# Fitting a nanobody to a charged helical surface

How does a binder grip a surface rich in charged side chains that water already solvates well? It can pair charges, hydrogen-bond to exposed backbone, or cover the nonpolar stems of glutamate and arginine, but any charge buried without a partner carries a cost. This is the problem posed by our target, a resolvase HTH domain-containing protein from Nocardia.

Target sequence, possibly one domain of the protein: MVNAYRGGTSTNQLCERYGLSKGGLLKILQEHGVQMRNQPMTEEEIDRAERLYGEGQSLNAVARTVGKAKGSVWKALRERGIDMR

Starting nanobody (VHH): QVQLQESGGGLVQPGGSLRLSCAASGSTENFHRMGWYRQTPGNQRELVATITSSGRTYYADSLKGRFTISRENAENTVYLQMNSLKPEDTAIYYCKYGSYDAYGRYDIYWGQGTQVTVSS

Numbering runs sequentially along each chain, without an antibody scheme. All structures and binding outcomes here come from computation, and none has been measured.

The site includes a helical stretch carrying target E43, I46, D47, E50, R51, G54 and E55, with M41, R80 and G81 nearby. The binder meets it with framework residues Y37, Q44, R45, L47 and W110 and CDR3 residues K96, Y100, Y106 and I108. Mutations are always in the binder, and each step is compared with the working design, the best so far.

## 1. Y106L

Binder Y106 lies across target E50, R51, G54 and E55. Replacing it with leucine is disfavored by the calculation. No reliable pose emerges, but a smaller, branched side chain plausibly covers this patch less well than a ring.

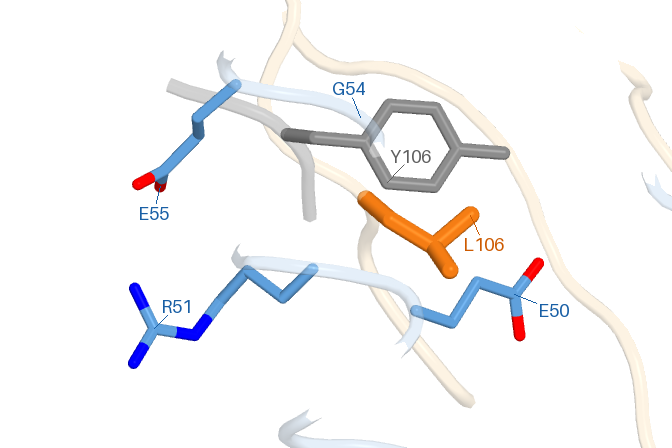
Y106L beside target E50, R51, G54 and E55, with the old side chain gray, the new one orange and target residues blue. These views use one predicted model apiece and draw its polar contacts as dashes; some don't hold up in repeat predictions, and the text doesn't count them.

## 2. Y106D

The same tyrosine now becomes aspartate. The calculation strongly disfavors this and leaves the binding mode uncertain. A short carboxylate probably gives up coverage while repelling target E50 and E55.

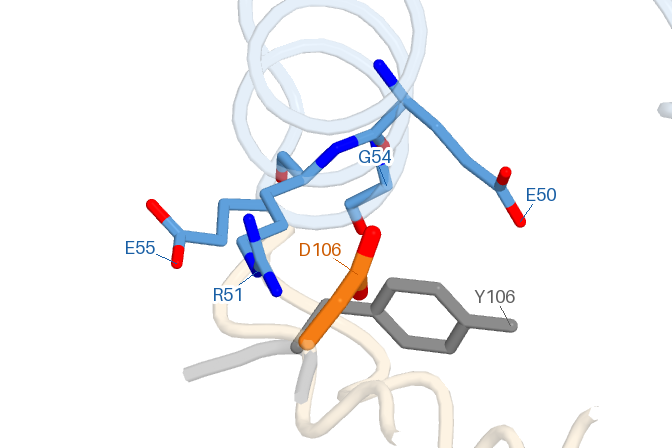
Y106D overlaid on the earlier pose, near target E50, R51, G54 and E55.

## 3. Y58M+I108L

Y58, in CDR2, has no lasting contact, while I108 rests against target D47, E50 and R51 and hydrogen-bonds to R51 through its backbone. The pair is favored and enters the working design.

M58 now touches target G81. L108 keeps the same neighbors without the backbone bond, and binder L47 leaves target R80. The new CDR2 contact or a better fit at 108 could explain the gain, but neither mutation is tested alone.

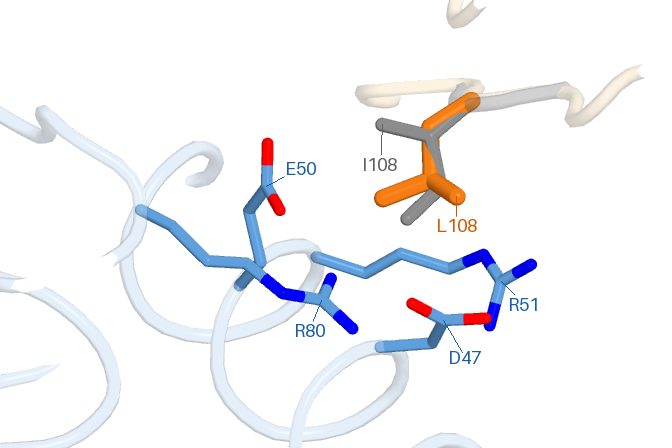
I108L among target D47, E50, R51 and R80.

## 4. Y106K+L108Y

Lysine replaces Y106, which in the working design also hydrogen-bonds to target E50 and, through its backbone, to E55. Tyrosine replaces L108 against target D47, E50 and R51. Together they are strongly disfavored, with no dependable pose. A positive charge near the glutamates apparently cannot make up for the lost ring, the added bulk at 108, or both.

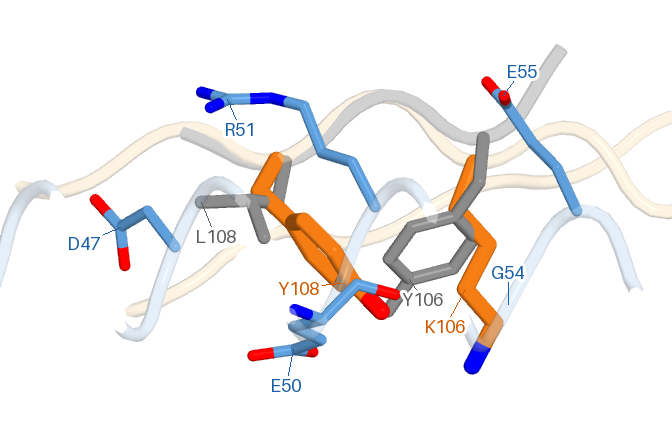
Y106K+L108Y overlaid on the earlier pose, with target D47, E50, R51, G54 and E55.

## 5. R105K+L108R

R105 only grazes target E55, whereas L108 sits against D47, E50 and R51. This combination is heavily disfavored by the calculation, and its placement is unresolved. Arginine at 108 is the more drastic change and may crowd or repel target R51, though R105K could contribute.

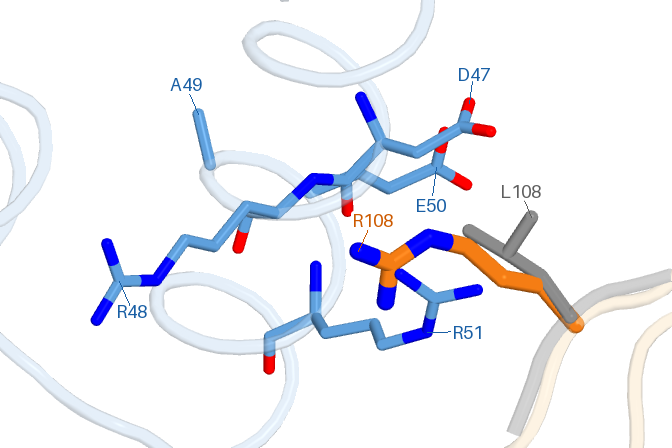
L108R overlaid on the earlier pose, beside target D47 through R51.

## 6. L108F

Phenylalanine alone now replaces the leucine facing target D47, E50 and R51. The result is strongly disfavored. F108 reaches the same residues, but the binder shifts and its W110 no longer lies against target D47 and R80. The ring seems too bulky to fit without disturbing its neighbor.

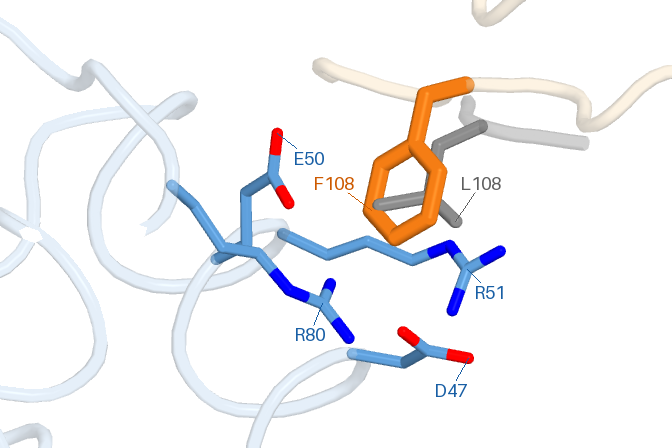
L108F with target D47, E50, R51 and R80.

## 7. G98T

G98, in CDR3, makes no consistent contact with the target. The calculation favors threonine here, and it is carried forward.

T98 only brushes target E50, and binder Y100 loses its hydrogen bond and close packing with target G54. These contacts do not explain the gain. Threonine may restrict a loop that glycine leaves flexible.

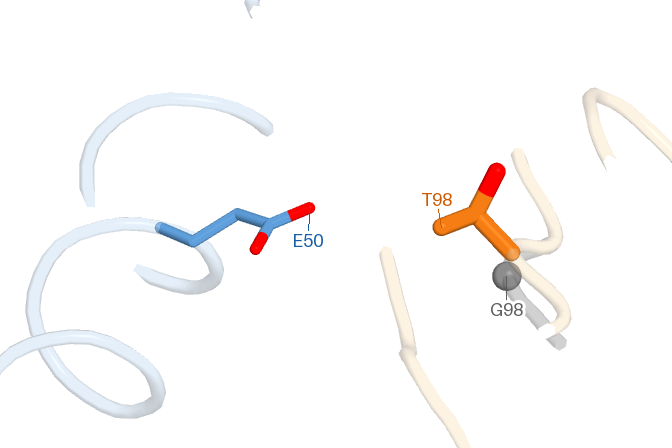
G98T near target E50.

## 8. Y100R+L108I

Y100, now in faint contact with target G54, becomes arginine, while L108, against D47, E50 and R51, reverts to isoleucine. The pair is strongly disfavored.

R100 finds no stable partner, and neither I108 nor Y106 lies against target R51 any longer. Looser packing along the helix may be responsible, but either mutation could cause it.

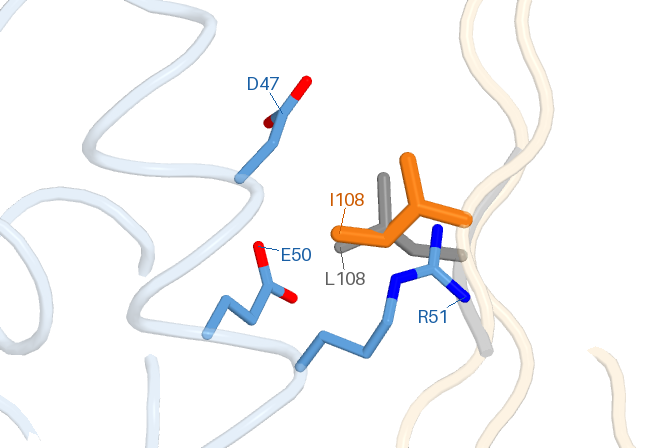
L108I beside target D47, E50 and R51.

## 9. K96M+Y100T

K96 forms a salt bridge with target E50 while sitting near the like charge of target R80, and Y100 skims G54. The calculation strongly disfavors their joint replacement and gives no trustworthy pose. Losing the salt bridge may outweigh any relief from repulsion, although Y100T clouds that reading.

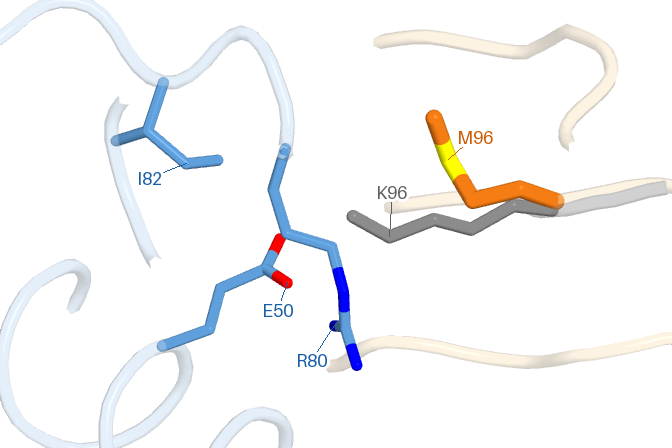
K96M overlaid on the earlier pose, with target E50, R80 and I82.

## 10. Y100H+Y106E

Two tyrosines change: Y100, at the edge of target G54, and Y106, spread over E50, R51, G54 and E55. This variant is disfavored by a wide margin and cannot be placed reliably. As in step 2, an acid at 106 probably conflicts with the target's glutamates.

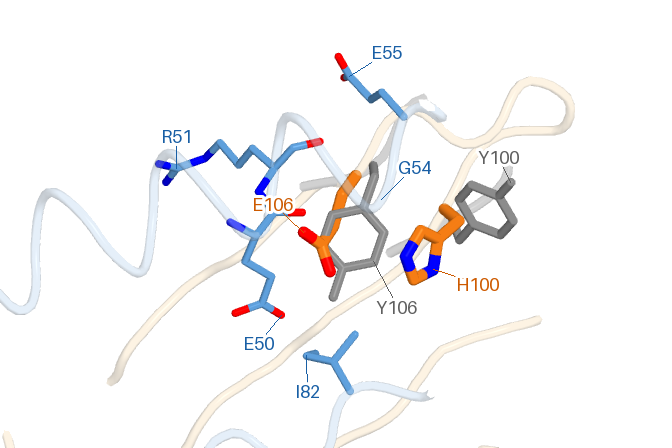
Y100H+Y106E overlaid on the earlier pose, near target E50, R51, G54 and E55.

## 11. Y106T

Threonine keeps a hydroxyl but removes the ring that spans target E50, R51, G54 and E55. It is strongly disfavored.

T106 retains only the contact with R51 and the backbone bond to E55. Elsewhere, binder Q44 reaches target I46, and binder R33 loses a salt bridge that the working design makes with target D83. Threonine is likely too short to do tyrosine's job.

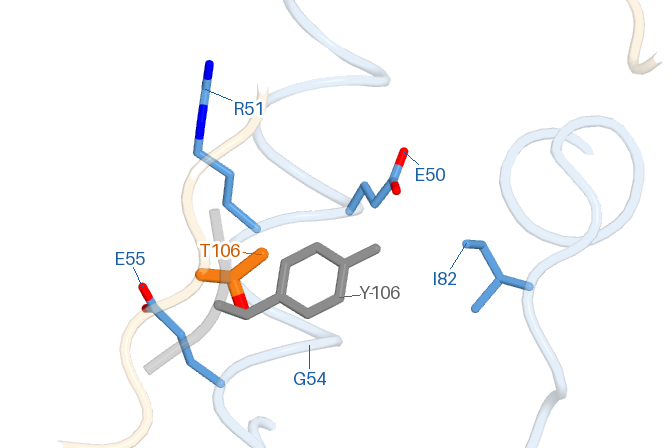
Y106T with target E50, R51, G54 and E55.

## 12. M58Q+G104L

M58 rests on target G81, and G104 lightly touches G54 and E55. This pair is favored by the calculation, so both mutations join the working design.

Q58 stays against G81 and adds a hydrogen bond to its backbone, while L104 merely grazes E55. Binder Y100 regains its bond and packing with target G54, and Q44 meets target I46. Binder L108 leaves target R51, and the bridge from binder R33 to target D83 is lost. An amide suits exposed backbone, and leucine may steady CDR3, but their contributions cannot be separated.

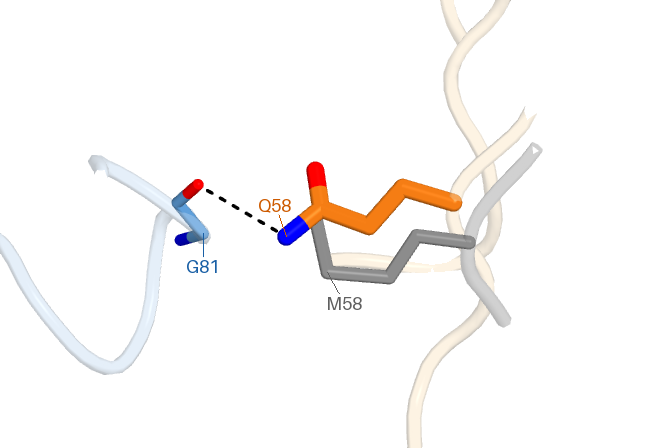
M58Q beside target G81.

## 13. R105T+Y106F

R105 has only a glancing contact with target E55, while Y106 covers the helix and hydrogen-bonds to E50. The double mutation is strongly disfavored, leaving no well-defined pose. Phenylalanine keeps the ring, so the missing hydroxyl may matter, but R105T could equally be upsetting the loop.

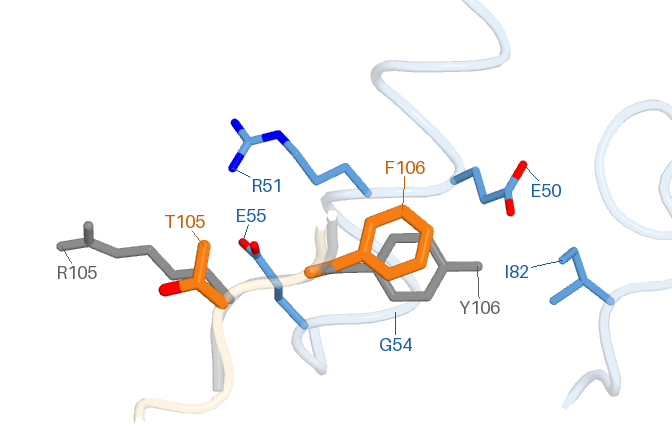
R105T+Y106F overlaid on the earlier pose, with target E50, R51, G54 and E55.

## 14. K96R+Y100H

K96 pairs with target E50, and Y100 lies on G54 and bonds to its backbone. The calculation disfavors these two substitutions.

R96 keeps the salt bridge and remains near target R80. H100 keeps the hydrogen bond but loses the packing. The smaller ring, or a bulkier cation beside R80, could account for the decline.

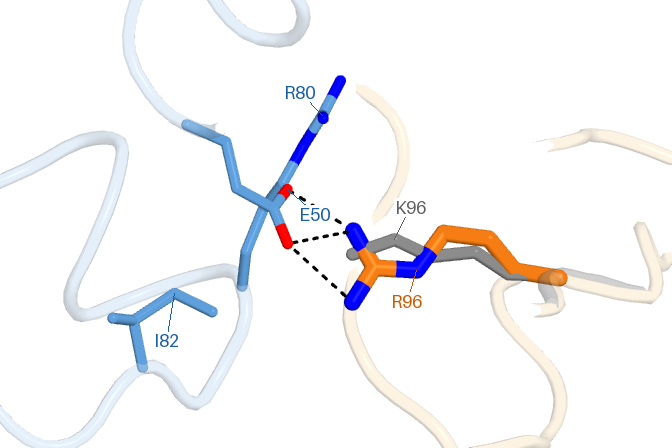
K96R with target E50, R80 and I82.

## 15. Y106Q

Glutamine puts a flexible amide where Y106 covers target E50, R51, G54 and E55. It is heavily disfavored, and the complex is poorly defined. The ability to hydrogen-bond seems insufficient here without a broad nonpolar surface.

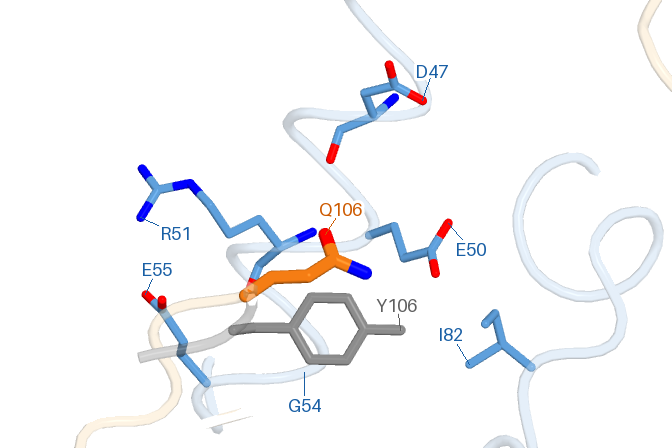
Y106Q overlaid on the earlier pose, near target E50, R51, G54 and E55.

## 16. Q58L+K96Q

Q58 bonds to the backbone of target G81, and K96 pairs with target E50. Changing both is strongly disfavored by the calculation. No pose is dependable, but leucine's side chain cannot hydrogen-bond and glutamine cannot form a salt bridge, so either loss may contribute.

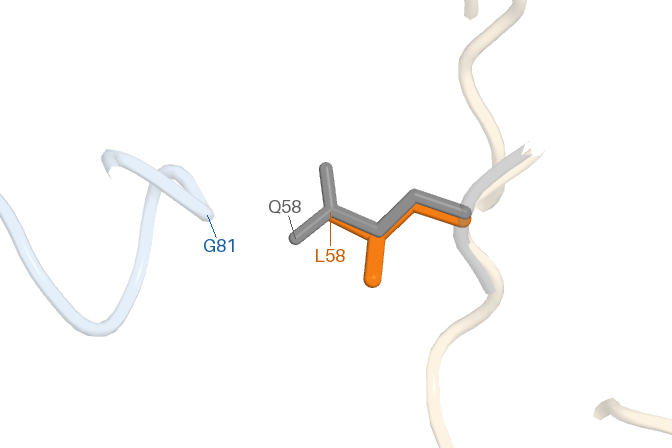
Q58L overlaid on the earlier pose, beside target G81.

## 17. Y100F+L104Y

Y100, which bonds to the backbone of target G54, loses its hydroxyl, and L104, just touching E55, becomes aromatic. The calculation strongly disfavors the pair.

The binder shifts, bringing F100 against target D47, R48 and R51, with a bond from its backbone to R51. Y104 has no steady partner, binder L108 leaves target D47, and W110 leaves target R80. Either mutation may drive this move, and the new contacts apparently do not repay those lost.

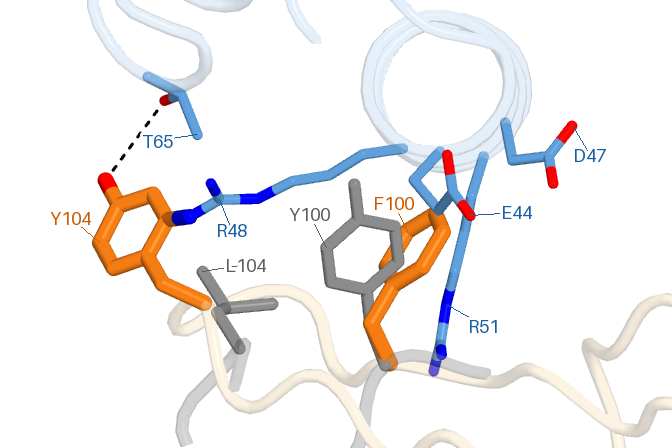
Y100F+L104Y with the old binder overlaid on the new pose, near target D47, R48 and R51.

## 18. Y100N+Y106M

Y100 holds target G54, and Y106 spans E50, R51, G54 and E55. Replacing them with asparagine and methionine is disfavored.

M106 preserves the packing and the backbone bond to E55, but not the bond to E50. N100 scarcely reaches G54, while binder L108 regains target R51. A long nonpolar chain appears to be a partial substitute at 106, consistent with leucine faring better than the polar replacements.

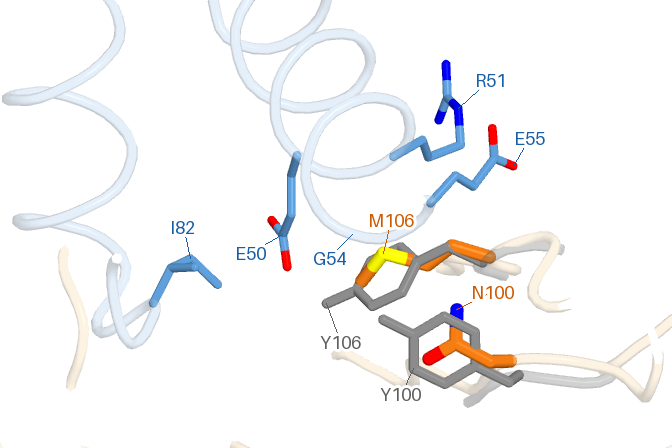
Y100N+Y106M with target E50, R51, G54 and E55.

## 19. Y100V+R105T

Valine replaces the tyrosine on target G54, and threonine replaces the arginine brushing E55. The combination is strongly disfavored, with no reliable placement. Valine lacks tyrosine's reach and hydroxyl, but R105T also appears in step 13 and may share the blame.

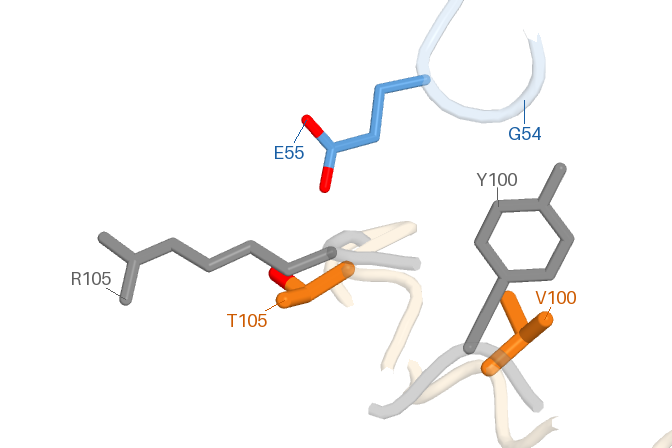
Y100V+R105T overlaid on the earlier pose, near target G54 and E55.

## What this target wants from a binder

The best design is that of step 12, which carries Y58Q+G98T+G104L+I108L. The calculation strongly favors it over the start and predicts its interface with confidence.

Final sequence: QVQLQESGGGLVQPGGSLRLSCAASGSTENFHRMGWYRQTPGNQRELVATITSSGRTQYADSLKGRFTISRENAENTVYLQMNSLKPEDTAIYYCKYTSYDAYLRYDLYWGQGTQVTVSS

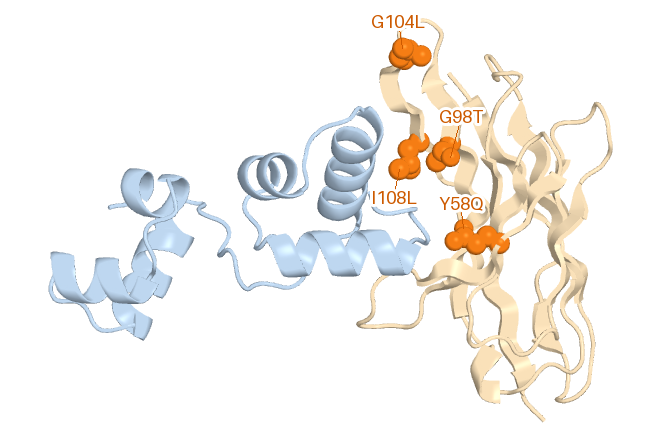
The final complex, with the target pale blue, the binder pale orange and the side chains that differ from the start as orange spheres.

The predictions favor tyrosine at binder position 106, where it covers the helix around target G54 and hydrogen-bonds to E50. They also favor lysine at 96 to pair with E50, and a medium-sized aliphatic residue, leucine, at 108 against D47 and E50. Binder Q58 and Y100 bond to the backbone at target G81 and G54, though the evidence for positions 58, 96 and 100 comes only from paired mutations. Binder T98, and perhaps L104, may help by shaping CDR3.

The framework completes the modelled interface, with binder Y37 on target R80, W110 on D47 and R80, Q44 on M41 and I46, and R45 on E43. These binder positions are untested by mutation.

The predictions argue against charged or small polar residues at 106 and against rings at 108. Less directly, they disfavor arginine at 108, a neutral residue at 96, and replacing Y100 or R105. On this charged surface, they favor close fit and well-placed hydrogen bonds over added charge.